The starting design is a 93-residue minibinder that lies against a mostly helical surface of its target, a tail assembly chaperone.

Target sequence: MSSKSIEDRKAALFARTSTPVLLQSAATLEALSSPTADQRMVRAWTFDEIERRVGKITLDEEPEFERVYDETDSYLAALVALRPQLAK

Starting design: MPKEKEVEVDEKDLEKTLEKLEKKLEKAISEENLPKSLELELVIDGVEFIKKEVEKGKKVIGYGDGVFEIDGRKYVVNPAALDRDGFFIKIEQ

Here is the predicted structure of the unmutated complex.
Amino acid sequence: MSSKSIEDRKAALFARTSTPVLLQSAATLEALSSPTADQRMVRAWTFDEIERRVGKITLDEEPEFERVYDETDSYLAALVALRPQLAK
Amino acid sequence: MPKEKEVEVDEKDLEKTLEKLEKKLEKAISEENLPKSLELELVIDGVEFIKKEVEKGKKVIGYGDGVFEIDGRKYVVNPAALDRDGFFIKIEQ
């Protein structure tokens, strides 16, 4: 049995990826104007991993997340606003 | 009407494709290009699925553009990660 399942390979890539590189990648993916279906899936995986590292947005936090998202048109900017350690 | 080429896919063709994809993946990882690395993992997973069906003895028909047919069902491997190399099975999105 090998560690070559898609879930194992994805986890291995994230495990070797620093948070700064992860954020840069999320920004690149978010900036795509016409992402393919695969790019949208990869973008979702990348956002999920960032949230896993810093804590998912809670129900109490959703109003502020949505407010920043509406102001910036950026999921990543809204996340950083609620998780300021990502800006460091 | 355009003539489409239907080719029975064998294990050697898929192994060659996987070798090329793995080399691209190694390059993307070494460049710290996480988006491309993850895209390539998705494509590799799709090609590995097709290869497993061939290994089970199923007849797999390739249409030459990333579309495969197994038991009357079509499968699409995403060409976005493959779009310029001429060695990939192109697929329809």

Structures and outcomes here are all model predictions, and experiments could show different effects on binding.

Most contacts come from the binder's second helix. Its Leu34 and Pro35 cover target Phe14, Ser25 and Leu29, while Leu38 sits among target Leu13, Phe14, Val42 and Trp45. Binder Leu42 rests on target Asp38, Met41 and Trp45, and binder Ser37, Glu39 and Asp45 meet target Leu13, Gln39 and Ile6, respectively. Binder Glu41 and the first helix's Glu22 form salt bridges with target Arg9. Binder Ile29 also touches target Leu13, and the loop residue Asn78 hydrogen-bonds to target Asp38. Each variant carries substitutions in the binder and is compared with the parent, the best design up to that point.

Ser37Leu+Ala80Gly makes the modelled interaction weaker. Leu37, in the second helix, touches target Leu13 just as serine does, while loop position 80 gives up a faint contact with target Thr36. Elsewhere, binder Glu22, Ile29 and Leu34 lose their contacts with target Arg9, Leu13 and Phe14, respectively. The larger leucine may displace its neighbours, or glycine may loosen the loop; the pair does not separate these possibilities.

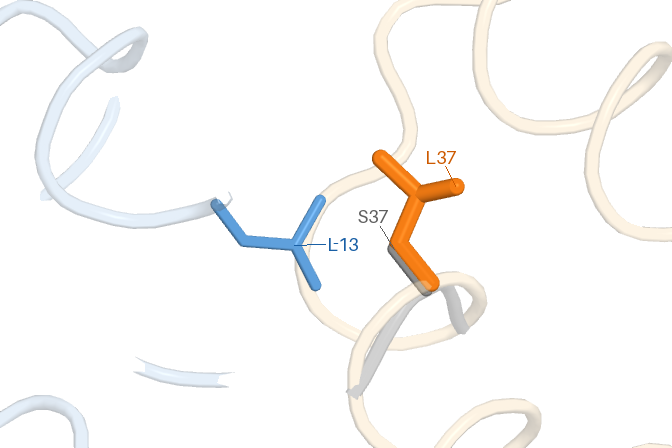
Ser37Leu beside target Leu13, with the old side chain in gray, the new one in orange and target residues in blue. Each close-up shows one of several predicted models, with close polar atoms joined by dashes; the description keeps to bonds found in a majority of the models.

With Glu32Ala+Leu38Gln, the modelled interaction gets much weaker, and the binder can no longer be placed reliably. The parent's Glu32, in a loop, only grazes target Val21, whereas Leu38 is surrounded by target Leu13, Phe14, Val42 and Trp45. Burying a polar amide among these hydrophobic groups is the likelier cause, although the two substitutions are not tested apart.

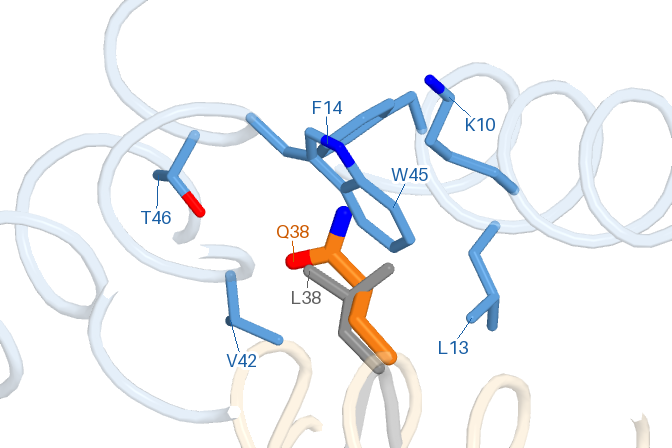
Leu38Gln, overlaid on the parent's pose, with target Leu13, Phe14, Val42 and Trp45.

Glu41Arg also leaves the modelled interaction much weaker, with no dependable binding arrangement. In the parent, Glu41 lies against target Arg9 and Leu13 and pairs with the positive charge of Arg9. Arginine removes that pairing and brings a long, positively charged side chain next to another, so repulsion and crowding are both plausible explanations.

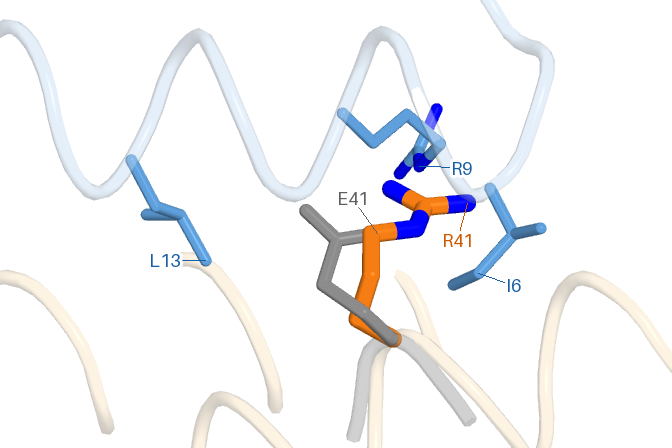
Glu41Arg, overlaid on the parent's pose, with target Ile6, Arg9 and Leu13.

The modelled interaction weakens with Asn78Arg. Asparagine in this binder loop rests against target Asp38 and hydrogen-bonds to it, but arginine only brushes the same residue. Opposite charges might be expected to form a salt bridge, yet none appears, which suggests that the longer side chain is poorly placed to make one.

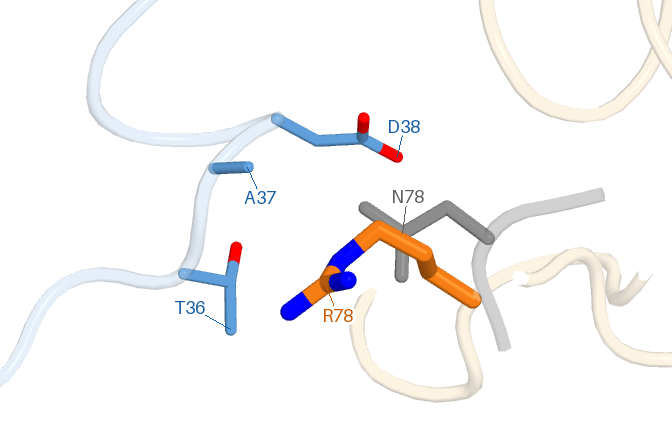
Asn78Arg near target Thr36, Ala37 and Asp38.

Leu38Ile produces a much weaker modelled interaction and an uncertain placement of the binder. Isoleucine matches leucine in size and is similarly hydrophobic, but it branches closer to the backbone. The hollow formed by target Leu13, Phe14, Val42 and Trp45 therefore appears to select for shape as well as nonpolar character.

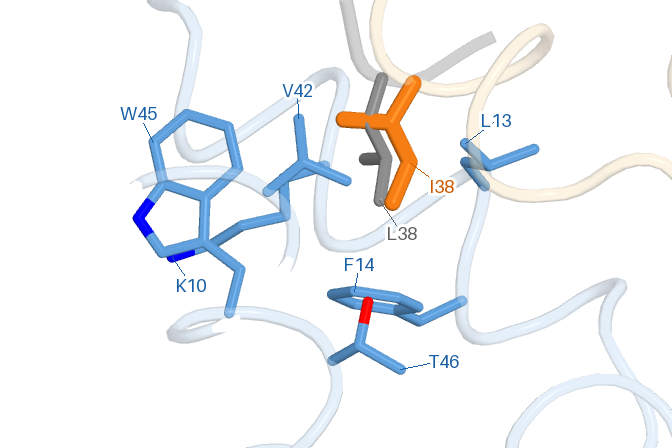
Leu38Ile among target Leu13, Phe14, Val42 and Trp45.

Under Ile29Ala, the modelled interaction becomes weaker. Isoleucine reaches from the binder's first helix to target Leu13, whereas alanine makes no lasting contact with the target. The hydrogen bond between binder Asn78 and target Asp38 also disappears. Ile29 probably helps to cover Leu13 and steady the binder, a job for which a methyl group is too short.

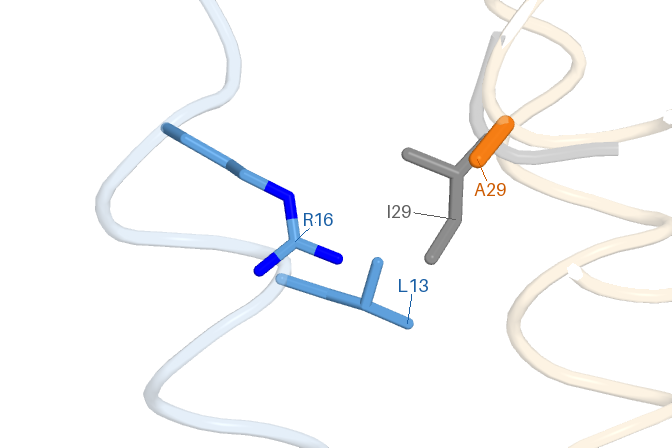
Ile29Ala with target Leu13 and Arg16.

Glu55Lys leaves the modelled interaction essentially unchanged. This position lies farther along the second helix, and neither side chain engages the target consistently, which probably explains why reversing the charge matters so little. Binder Leu34 picks up a contact with target Leu22 without evident benefit. The starting design remains the parent.

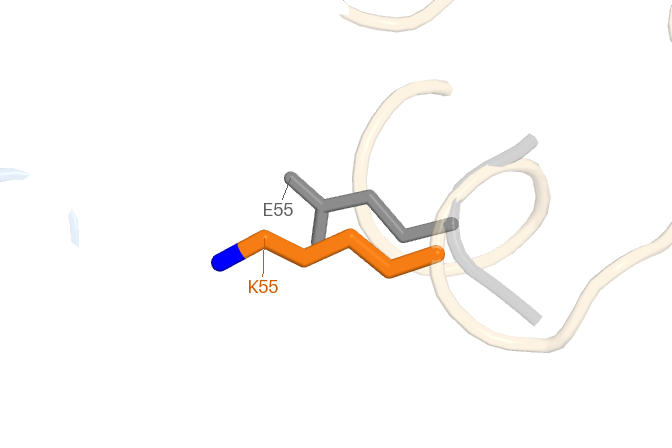
Glu55Lys, with no target residue close enough to be drawn.

With Glu41Ile, the modelled interaction gets stronger. Isoleucine gives up the salt bridge to target Arg9 but still lies against Arg9 and Leu13, and it now reaches target Lys10. Binder Leu34 also gains contacts with target Leu13 and Leu22. Arginine and lysine have long hydrocarbon stems beneath their charged tips, and a compact hydrophobic residue probably fits against those stems and Leu13 better than glutamate does. This variant becomes the parent.

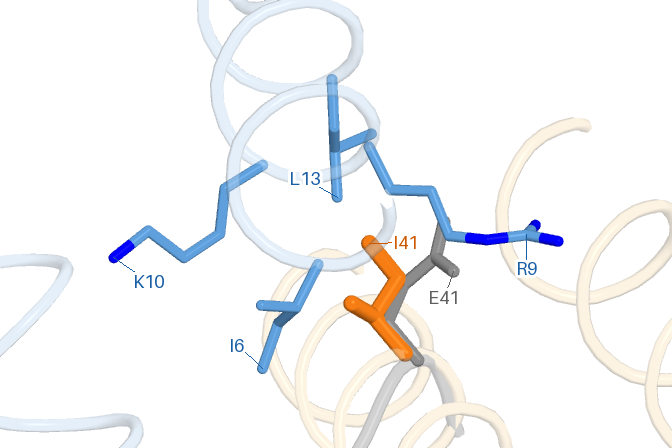
Glu41Ile with target Ile6, Arg9, Lys10 and Leu13.

Pro35Tyr makes the modelled interaction much weaker. Proline, near the start of the second helix, fits against target Ser25 and Leu29, while tyrosine keeps only Leu29. The neighbouring binder Leu34 loses target Phe14 and touches Thr17 instead. Proline is small and rigid and suits the first turn of a helix, so the bulky aromatic replacement may both reshape this end and push it out of position.

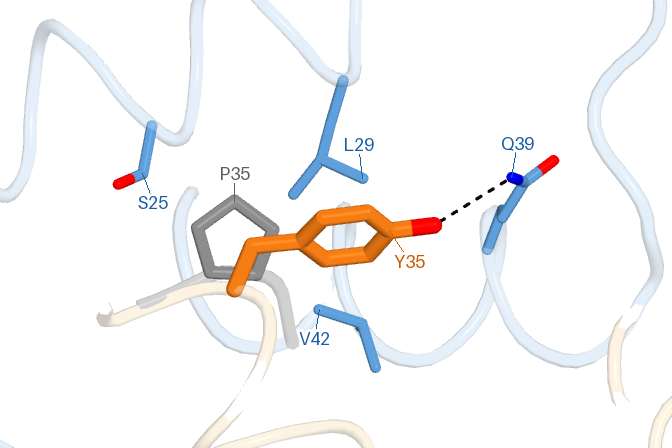
Pro35Tyr with target Ser25, Leu29, Gln39 and Val42.

A weaker modelled interaction follows from Leu34His+Glu39Tyr. The parent's Leu34 spans target Leu13, Phe14, Leu22 and Ser25, but the more polar histidine meets only Leu13 and Thr17. Tyr39 settles against target Asp38, replacing glutamate's light contacts with target Gln39 and Val42, and binder Asn78 loses its hold on Asp38. Binder Glu32 and Pro35 gain contacts with target Val21 and Thr28, respectively, without making up the difference. Either reduced hydrophobic cover at position 34 or displacement of Asn78 by tyrosine could be responsible.

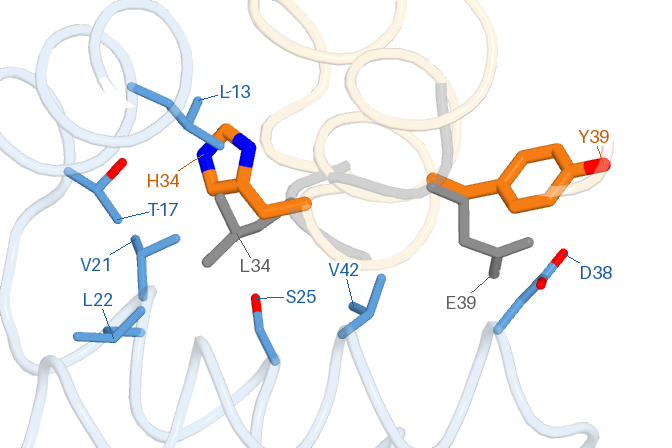
Leu34His+Glu39Tyr with target Leu13, Thr17, Leu22, Ser25, Asp38 and Val42.

Asp45Lys weakens the modelled interaction. Both side chains touch target Ile6, and the contact changes lie elsewhere. Binder Ile41 trades target Leu13 for Ile6, and a salt bridge that the parent makes between binder Glu48 and target Arg9 is lost. An added positive charge is probably unwelcome near the target segment that carries Arg9 and Lys10.

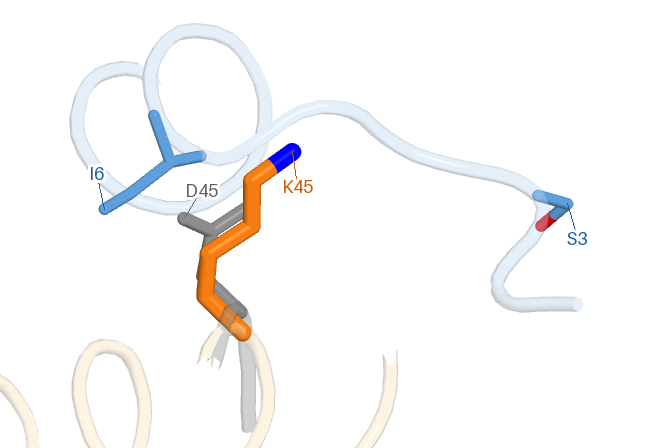
Asp45Lys with target Ser3 and Ile6.

The modelled interaction is much weaker with Ile41Tyr. Tyrosine retains isoleucine's contacts with target Arg9, Lys10 and Leu13 and adds Ile6, which binder Leu42 now touches too. However, binder Ser37 separates from target Leu13, and the Glu48 salt bridge to target Arg9 breaks. The large ring seems to wedge the helices out of their fit, so touching more residues need not improve an interface.

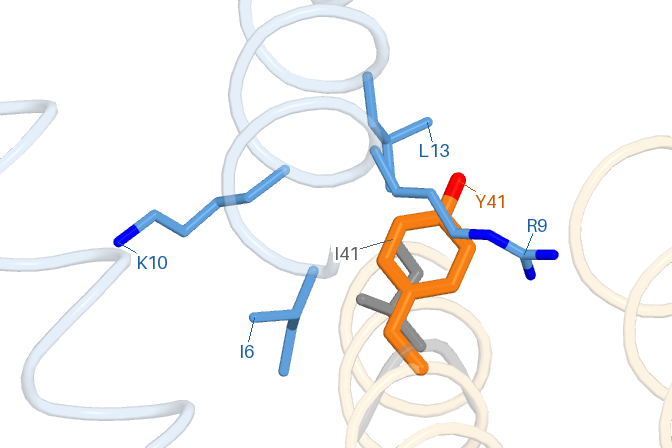
Ile41Tyr with target Ile6, Arg9, Lys10 and Leu13.

Gln93Leu has no appreciable effect on the modelled interaction. This is the binder's last residue, and it makes no persistent target contact as either glutamine or leucine. Extra hydrophobic surface presumably offers nothing without a partner to pack against, and the substitution is not kept.

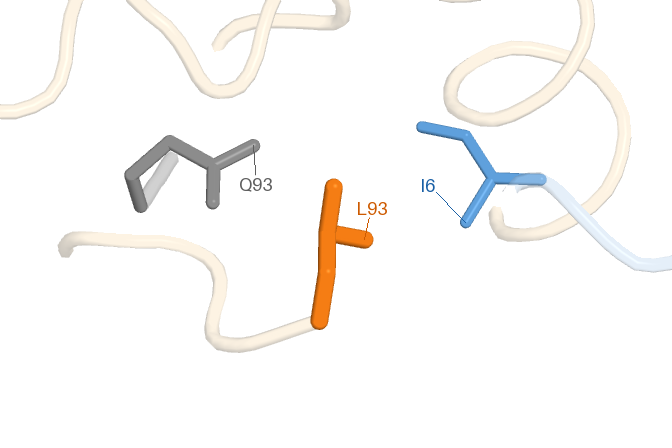
Gln93Leu with target Ile6, the parent binder overlaid on the variant's pose.

For Ser37Arg+Ile44Ser, the modelled interaction gets much weaker, and no reliable pose emerges. In the parent, Ser37 sits against target Leu13 and Ile44 just reaches target Arg9. Arginine adds bulk and positive charge in the vicinity of target Arg16, while serine removes a hydrophobic side chain that may support the second helix. Either could matter. Both variants that enlarge position 37 fare poorly, but each also carries another substitution.

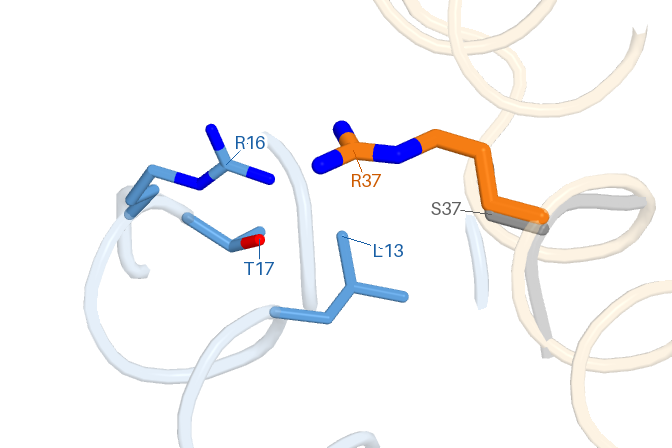
Ser37Arg with target Leu13, Arg16 and Thr17.

Leu38Phe gives a weaker modelled interaction. Phenylalanine keeps leucine's contacts with target Leu13, Phe14, Val42 and Trp45 and extends to Lys10. Around it, binder Ser37 loses target Leu13, and binder Leu34 exchanges target Phe14 and Leu22 for Thr17. The hollow apparently admits the ring only at a cost to neighbouring packing. Together with the glutamine and isoleucine variants, this points to a close match between the site and leucine.

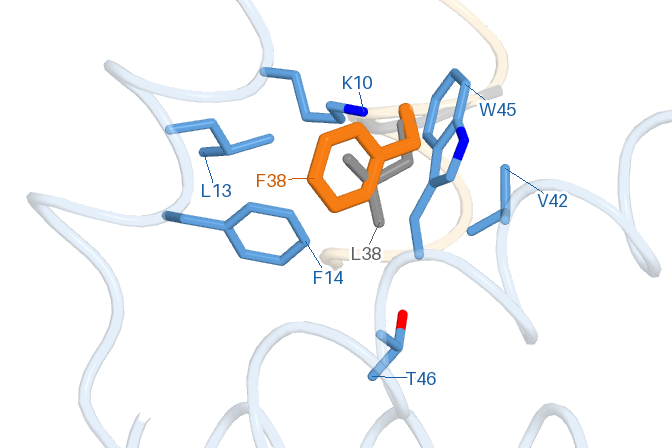
Leu38Phe with target Lys10, Leu13, Phe14, Val42 and Trp45.

Leu42Ile+Phe87Leu makes the modelled interaction stronger. Ile42 contacts the same target residues as leucine, namely Asp38, Met41 and Trp45, and loop position 87 has no stable target contact before or after. Binder Ile41 now also reaches target Ile6 and Trp45, while binder Leu34 loses target Leu13 and Leu22 and binder Asn78 loses its hydrogen bond to target Asp38. Altered branching at position 42 may seat the helix better, or Leu87 may act through the binder's own fold, so the gain belongs to the pair. Both substitutions are carried forward.

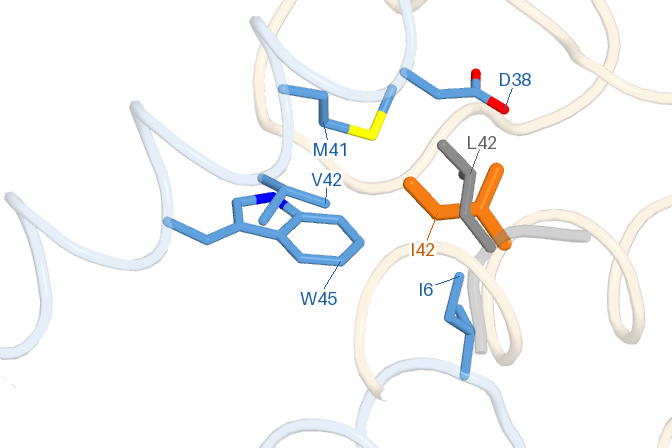
Leu42Ile with target Ile6, Asp38, Met41, Val42 and Trp45.

The best design overall thus combines Glu41Ile+Leu42Ile+Phe87Leu. Its modelled interaction is much stronger than that of the starting design, and its interface is predicted with confidence.

Final design: MPKEKEVEVDEKDLEKTLEKLEKKLEKAISEENLPKSLELIIVIDGVEFIKKEVEKGKKVIGYGDGVFEIDGRKYVVNPAALDRDGLFIKIEQ

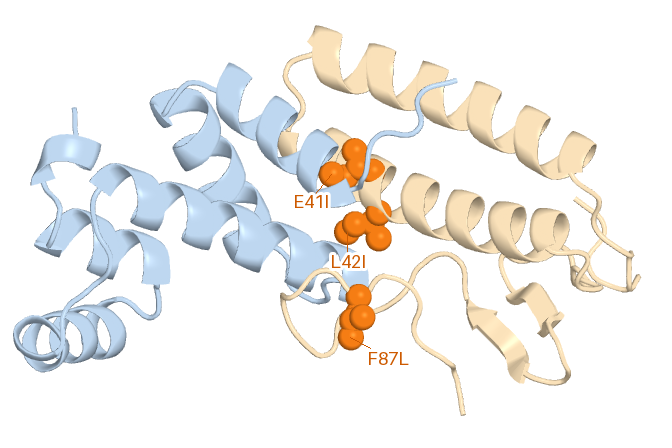
The final complex, with the target in pale blue, the binder in pale orange and side chains that differ from the start as orange spheres.

For this target, the predictions favor a binder helix with a closely fitted hydrophobic face. Binder position 38 is best served by leucine, set among target Leu13, Phe14, Val42 and Trp45. Position 41 favors a compact hydrophobic residue, isoleucine, against target Ile6, Leu13, Trp45 and the stems of Arg9 and Lys10. Isoleucine also suits position 42, over target Asp38, Met41 and Trp45, though it is tested only alongside Leu87. Binder Leu34 and Pro35 cover target Phe14, Ser25 and Leu29, while Ile29 and the small Ser37 flank target Leu13. At the edge, the predictions favor keeping the binder's acidic residues, with Glu22 and Glu48 pairing with target Arg9 and Asp45 beside target Ile6.

The predictions argue against positive charge at binder positions 41 and 45, arginine at 78, aromatic bulk at 35, 38 and 41, and shortening Ile29. At position 38, even isoleucine is disfavored. Polar residues at 34 and 38 and larger ones at 37 also look unfavorable, though that evidence comes only from paired substitutions. The substitutions at positions 55 and 93, which lie outside the interface, make little difference to predicted binding.